The starting design is a nanobody that sits against a sheet of strands and the neighboring loops of its target, Immunity protein 50 from the Telluria group. All structures here are computed, so read every effect on binding as a prediction rather than a measurement.

Target: MDERFLNWIEYLDNKAALANPFGGRSPSLDRLHLAQIVIGQAGDFHVSLNFAELPEPSPGRWAENGNDSVQLRLSFFDLNKLSISGAAHEGNLDVAASFGPDGQFKISSNQFNVELRYAYVSAALYPFNSAVFEEPKDWYRR

Starting design: DVQLQESGGGLVQAGGSLRLSCAASGSISDFFVLGWWRQAPGKEREFVARINPKGRQKLADSVKGRFTISIDSAENTLALQMNRLKPEDTAVYYCFAFNGLYYWGQGTQVTVSS

Computed backbone of the complex, before any changes:
């Protein structure tokens, strides 16, 4: 089984928010930059993952507006398990992410690993210009 | 621009009930999660309850069995029914909605006298 062809968007509870911009295709999650992890007070878990470049296909307006990449923000709710392990990381981790059966999600690298089980998950897309982008400090709690 | 407005707060004796409502300027079905947090004087804000539009919900242990969260799609409102209120429930109650960003109301005061 070739995991690169799994349609991970199908695991999302808000599929249309990602299927529409990406033309019904799931961009690869094999090489992402891990920008932020947030462990919430109420059993919520959030992660920001940057694509290295705009996936193909993606909306033309993103590039027209000066964006060269997009951040995938995943928000997991009703966690059943959360495991975070690994060596110290430099803050610029290149990772792979994957969804599995029964509410499983993982982030993997040779330095750092996350494994969790969730009841439901939403995603948001945030196109950005990598030259000027600054991660919002509290987008998850305003 | 999402605006949330709470109503239904007030003063009630211990053992009593209140129903809070939260009106949203946009369609409630546009949010992935809606819910309530509260903040008592001198304390950190604490989670009370949340619900998604498909009916999945979670309540904090301290309110289970006493509080009920619901969505009224026809009225486009979120509600929190609070029964068997205790002085410990005294707080400002904030409605929130989440769609990748959190949006908060201004809060409504609930005061439970003994």
């Amino acid at each position: 089984m070739d995991e690169r062809f799994l349609n991970w968007i199908e695991y999302l509870d808000n599929k249309a928010a990602l299927a529409n911009p990406f033309g019904g295709r799931s961009p690869s999650l094999d090489r992402l930059h891990l920008a932020q992890i947030v462990i919430g007070q109420a059993g919520d878990f959030h992660v920001s993952l940057n694509f290295a470049e705009l996936p193909e296909p993606s909306p033309g307006r993103w590039a027209e507006n000066g964006n060269d990449s997009v951040q995938l923000r995943l928000s997991f709710f009703d966690l059943n398990k959360l495991s975070i392990s690994g060596a110290a990381h430099e803050g610029n981790l290149d990772v792979a992410a994957s969804f599995g059966p029964d509410g499983q999600f993982k982030i993997s690298s040779n330095q750092f690993n996350v494994e969790l089980r969730y009841a439901y998950v939403s995603a948001a897309l945030y196109p950005f210009n990598s030259a000027v982008f600054e991660e919002p400090k509290d987008w998850y709690r305003r | 621009d999402v605006q949330l407005q709470e109503s239904g707060g007030g003063l009630v004796q211990a053992g009593g009930s209140l129903r809070l409502s939260c009106a949203a300027s946009g369609s409630i079905s546009d949010f992935f999660v809606l819910g309530w947090w509260r903040q008592a004087p001198g304390k950190e804000r604490e989670f009370v309850a949340r619900i998604n539009p498909k009916g999945r919900q979670k309540l904090a242990d301290s309110v289970k069995g006493r509080f009920t969260i619901s969505i009224d799609s026809a009225e486009n409102t979120l509600a929190l029914q609070m029964n068997r209120l205790k002085p410990e429930d005294t707080a400002v109650y904030y409605c929130f909605a989440f769609n990748g960003l959190y949006y908060w109301g201004q809060g409504t005061q609930v005061t439970v006298s003994s």

Numbering is sequential along each chain, not by an antibody scheme. The binder's F32, V33, R50 and F98 surround target F77, and binder R50 also forms a salt bridge with target D78. Framework residues meet target Q41 and A42, while the end of CDR3 lies along the target loop from W139 to R142. This is the first working design, against which changes are compared until a better one replaces it.

## Design 1: position 58

Does K to R at position 58 strengthen or weaken the complex?

Result: It is predicted to do neither. In CDR2, binder K58 only grazes target A42 and D78. Arginine keeps the positive charge, but this design cannot be placed reliably, so its contacts are unknown. K58 stays.

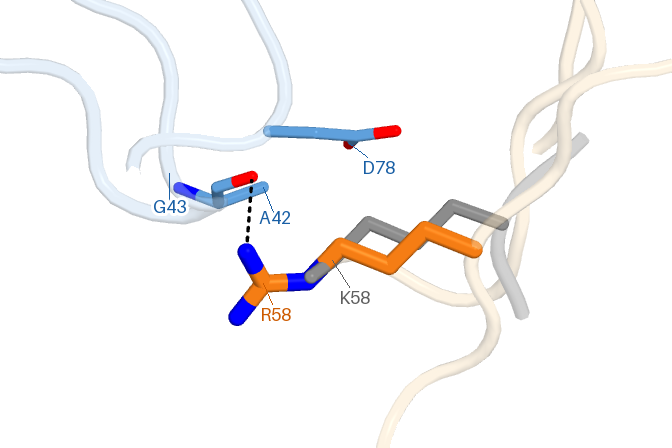
K to R at position 58, with the old side chain gray, the new one orange and target A42, G43 and D78 blue. Throughout, dashed lines are the polar contacts of just the one model drawn; the description keeps to bonds found in a majority of the models.

## Design 2: position 102

Briefly, what does Y to F at position 102 do to binding?

Result: It improves predicted binding. This CDR3 ring moves from target Y140, R141 and R142 to target H46. Without its hydroxyl, it may settle more easily against the sheet. F102 joins the working design.

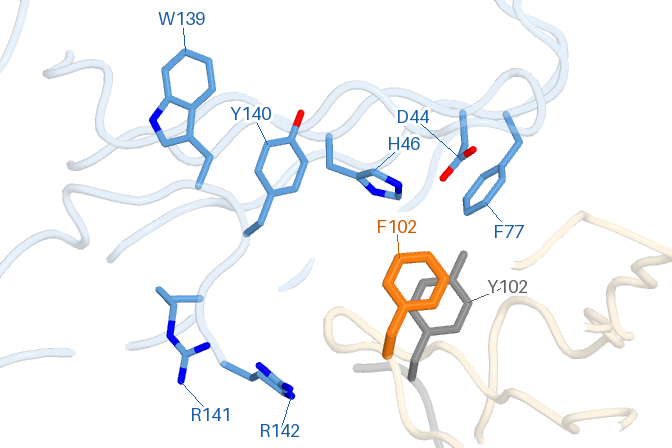
Y to F at position 102, with target H46 and W139 to R142.

## Design 3: CDR1 and CDR3

Suppose the binder takes V to F at position 33, F to Y at 98, N to P at 99 and G to Y at 100. What happens to binding?

Result: It is expected to weaken greatly, and no reliable pose emerges. Binder V33 and F98 normally touch target F77, and the backbone of binder G100 hydrogen-bonds to target R73 and Y126. Added bulk and a rigid proline could disrupt this arrangement, but no single change can be blamed. None is kept.

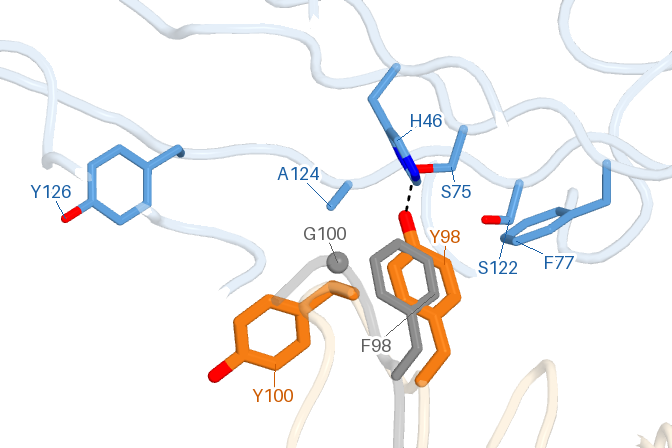
F to Y at position 98 and G to Y at 100, with target H46, S75, F77 and Y126.

## Design 4: position 98

Is F to N at position 98 tolerated without loss of affinity?

Result: Yes, predicted affinity is about unchanged. This CDR3 residue trades packing against target H46, S75 and F77 for a hydrogen bond to target S122. Elsewhere, binder F32 loses target F77, Y120 and V121, while new contacts form with target N14, Q41 and, through binder V33, Y120. Gains and losses may cancel. F98 stays.

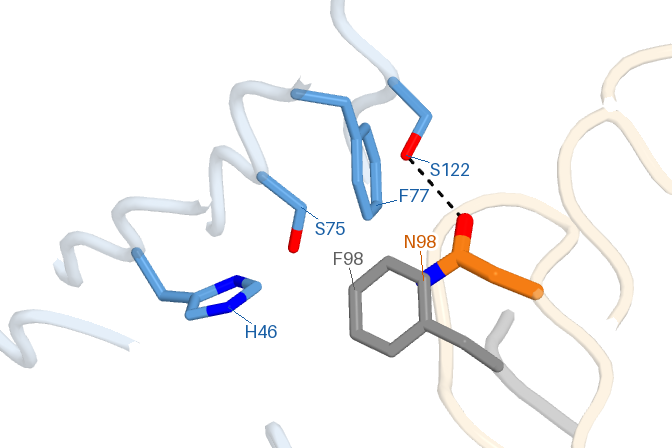
F to N at position 98, with target H46, S75, F77 and S122.

## Design 5: position 52

Does N to G at position 52 strengthen or weaken the complex?

Result: It strengthens the modelled complex. In CDR2, binder N52 rests against target Y120. Glycine hardly reaches that ring, but binder P53 now packs there, suggesting that removing the side chain lets the loop fit better. G52 is carried forward.

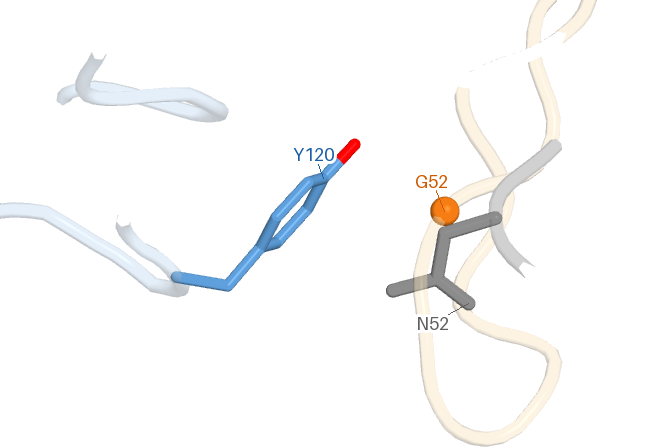
N to G at position 52, with target Y120.

## Design 6: all three CDRs

How do F to V at position 32, P to G at 53, Q to I at 57 and L to D at 101 affect binding?

Result: They impair predicted binding. Binder V32 loses the ring's contacts with target D13, F77 and V121, and binder G53 scarcely meets target Y120. Binder I57 makes no lasting contact, while D101 leaves target W139 to bond with target R73 and Y126. The lost packing plausibly outweighs those bonds. The set is dropped.

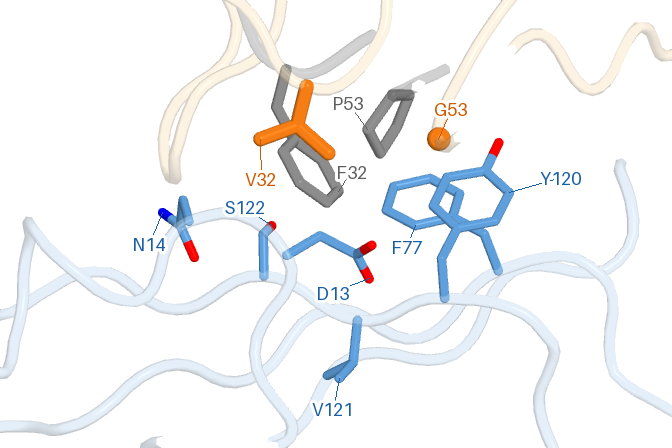
F to V at position 32 and P to G at 53, with target D13, F77, Y120 and V121.

## Design 7: position 56

Suppose R to K at position 56 is introduced. What happens to binding?

Result: Little change is predicted. Lysine still lies against target Y120 but lacks arginine's salt bridge to target D13, so that bridge may contribute little. The working design keeps R56 in CDR2.

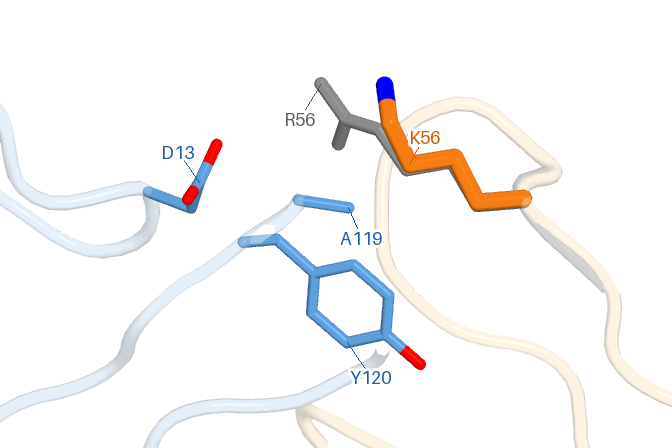
R to K at position 56, with target D13, A119 and Y120.

## Design 8: position 32

Is F to Q at position 32 tolerated without loss of affinity?

Result: No, predicted affinity falls sharply. This CDR1 ring spans target D13, N14, F77, Y120, V121 and S122. With glutamine, the binder has no dependable pose, probably because a flexible polar side chain cannot replace that broad nonpolar surface. F32 stays.

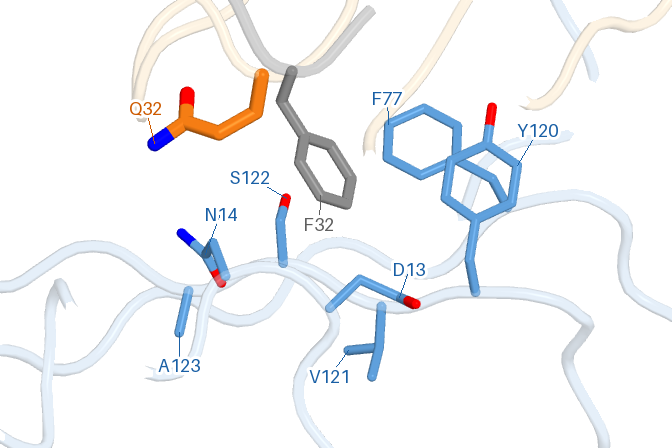
F to Q at position 32, with target D13, N14, F77 and Y120 to A123.

## Design 9: position 101

Does L to D at position 101 strengthen or weaken the complex?

Result: It strengthens the computed complex. In CDR3, leucine leans on target W139, whereas aspartate forms a salt bridge with target R73 and a hydrogen bond with target Y126. Binder F102 takes over the contact with the tryptophan, so the binder apparently gains a charge pair at little cost in packing. This suggests that the loss in design 6 comes from its other changes. D101 is kept.

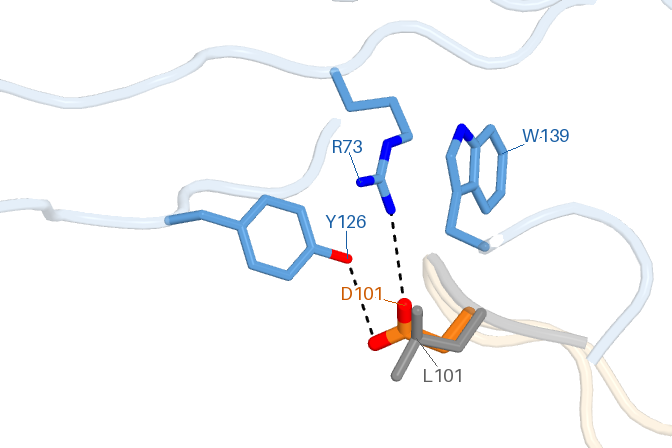
L to D at position 101, with target R73, Y126 and W139.

## Design 10: position 98

In short, what does F to W at position 98 do to binding?

Result: It severely impairs predicted binding. Binder F98 fits against target S75 and F77, and the larger ring may crowd that part of the sheet, though there is no trustworthy pose to confirm it. F98 remains.

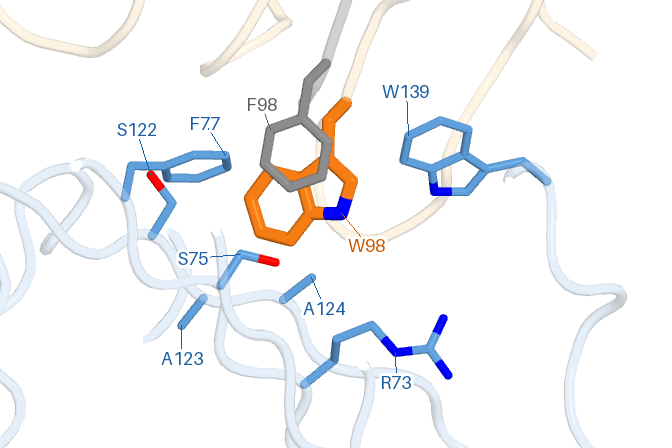
F to W at position 98, with target R73, S75, F77 and S122.

## Design 11: CDR1 and CDR2

Suppose the binder takes F to L at position 31, V to A at 33, G to D at 55 and K to R at 58. How does binding respond?

Result: It is expected to improve. Where lysine only brushes the target, binder R58 hydrogen-bonds to the backbone of target A42 and packs against target D78. Binder P53 also gains target D13. Binder position 33 loses target F77, and binder positions 31 and 55 have no stable contact before or after. R58 is a tempting explanation, but alone it brings no predicted gain in design 1, so credit stays with the group. All four are kept.

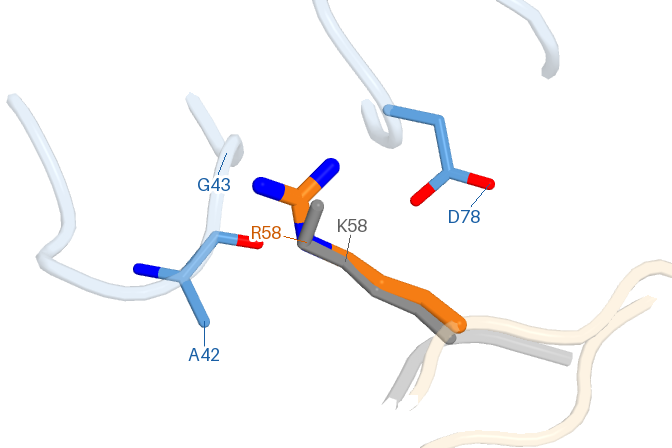
K to R at position 58, with target A42, G43 and D78.

## Design 12: position 34

Is L to V at position 34 tolerated without loss of affinity?

Result: Yes, with computed affinity about the same. Neither side chain at this CDR1 position holds a contact with the target, which may explain the indifference. L34 stays.

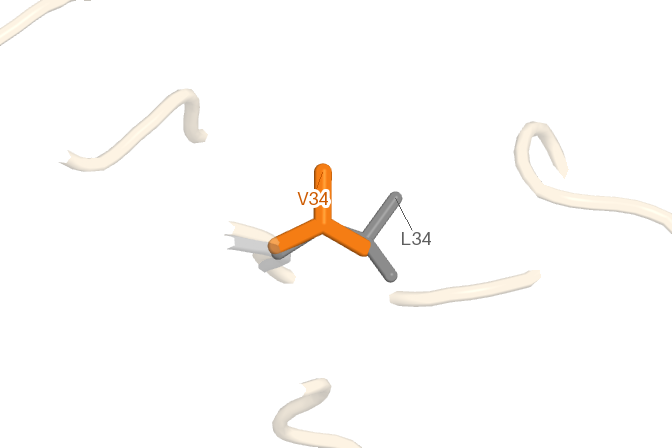
L to V at position 34, with no target residue near enough to draw.

## Design 13: CDR2 and CDR3

Do P to L at position 53, R to H at 56, F to W at 98 and D to L at 101 strengthen or weaken the complex?

Result: They greatly weaken the modelled complex, leaving its pose uncertain. Binder P53 and R56 normally engage target D13 and Y120, and leucine cannot reproduce binder D101's salt bridge to target R73. W98 is a suspect, given design 10, but the individual effects cannot be separated. The working design stands.

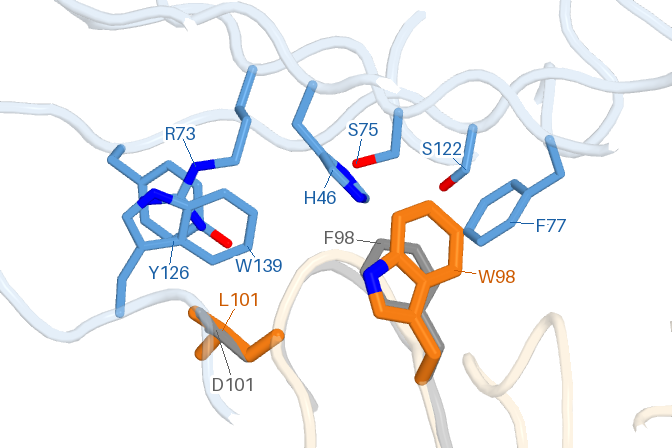
F to W at position 98 and D to L at 101, laid onto the working design's pose, with target R73, S75, F77 and Y126.

## Design 14: position 98

Briefly, how does F to Y at position 98 affect binding?

Result: It impairs predicted binding. Tyrosine still touches target S75 and F77, adds a hydrogen bond to that serine and reaches target S122, so the contacts do not explain the loss. Fitting or burying the hydroxyl may cost more than the bond repays. F98 is retained.

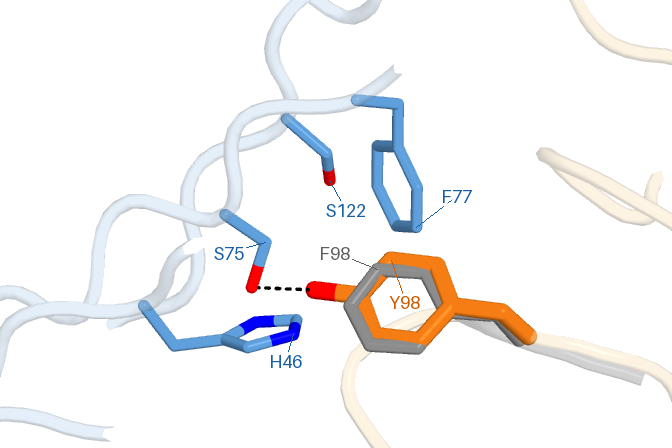
F to Y at position 98, with target H46, S75, F77 and S122.

## Design 15: all three CDRs

Suppose F to L at position 32, G to Y at 52, F to L at 98 and D to N at 101 come together. What happens to binding?

Result: It is predicted to weaken sharply, with no convincing pose. The binder loses two rings that meet target F77 and the charge facing target R73, while gaining bulk near target Y120. Any of these could contribute, and none is kept.

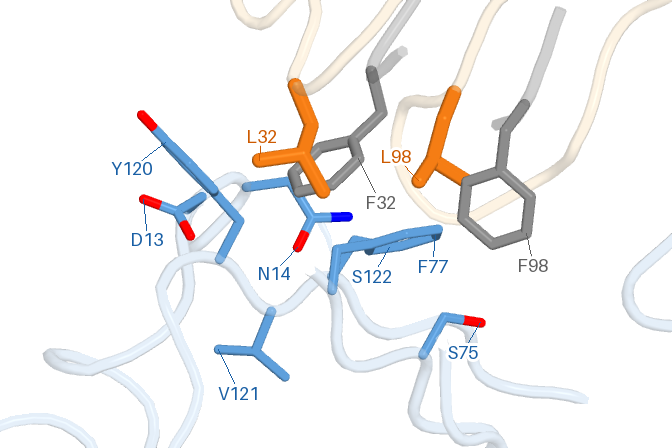
F to L at positions 32 and 98, with target D13, S75, F77 and Y120.

## What the target wants

Design 11 is the best overall, with a confidently modelled interface and far better predicted binding than the start. It carries L31, A33, G52, D55, R58, D101 and F102.

Final design: DVQLQESGGGLVQAGGSLRLSCAASGSISDLFALGWWRQAPGKEREFVARIGPKDRQRLADSVKGRFTISIDSAENTLALQMNRLKPEDTAVYYCFAFNGDFYWGQGTQVTVSS

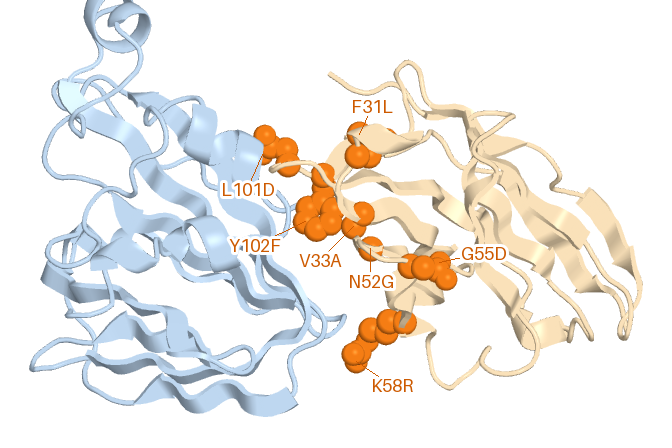
The whole final complex, with the target pale blue, the binder pale orange and side chains that differ from the start as orange spheres.

The predictions favor a nonpolar center with charged partners around it. Phenylalanines at binder positions 32 and 98 cover the sheet around target F77, and another at binder position 102 meets target H46, W139 and Y140. Aspartate at binder position 101 suits target R73 and Y126, which also bond to the backbone of binder G100.

In CDR2, they favor glycine at 52 beside a proline that packs against target Y120. Binder R50 and R58 engage target A42 and D78, though R50 is never varied and R58 is adopted only within a group. Binder position 56 accepts arginine or lysine.

The predictions argue against glutamine at binder position 32 and, less directly, smaller aliphatic residues there. At binder position 98 they tolerate asparagine but disfavor rings larger than phenylalanine, even one that adds a hydrogen bond.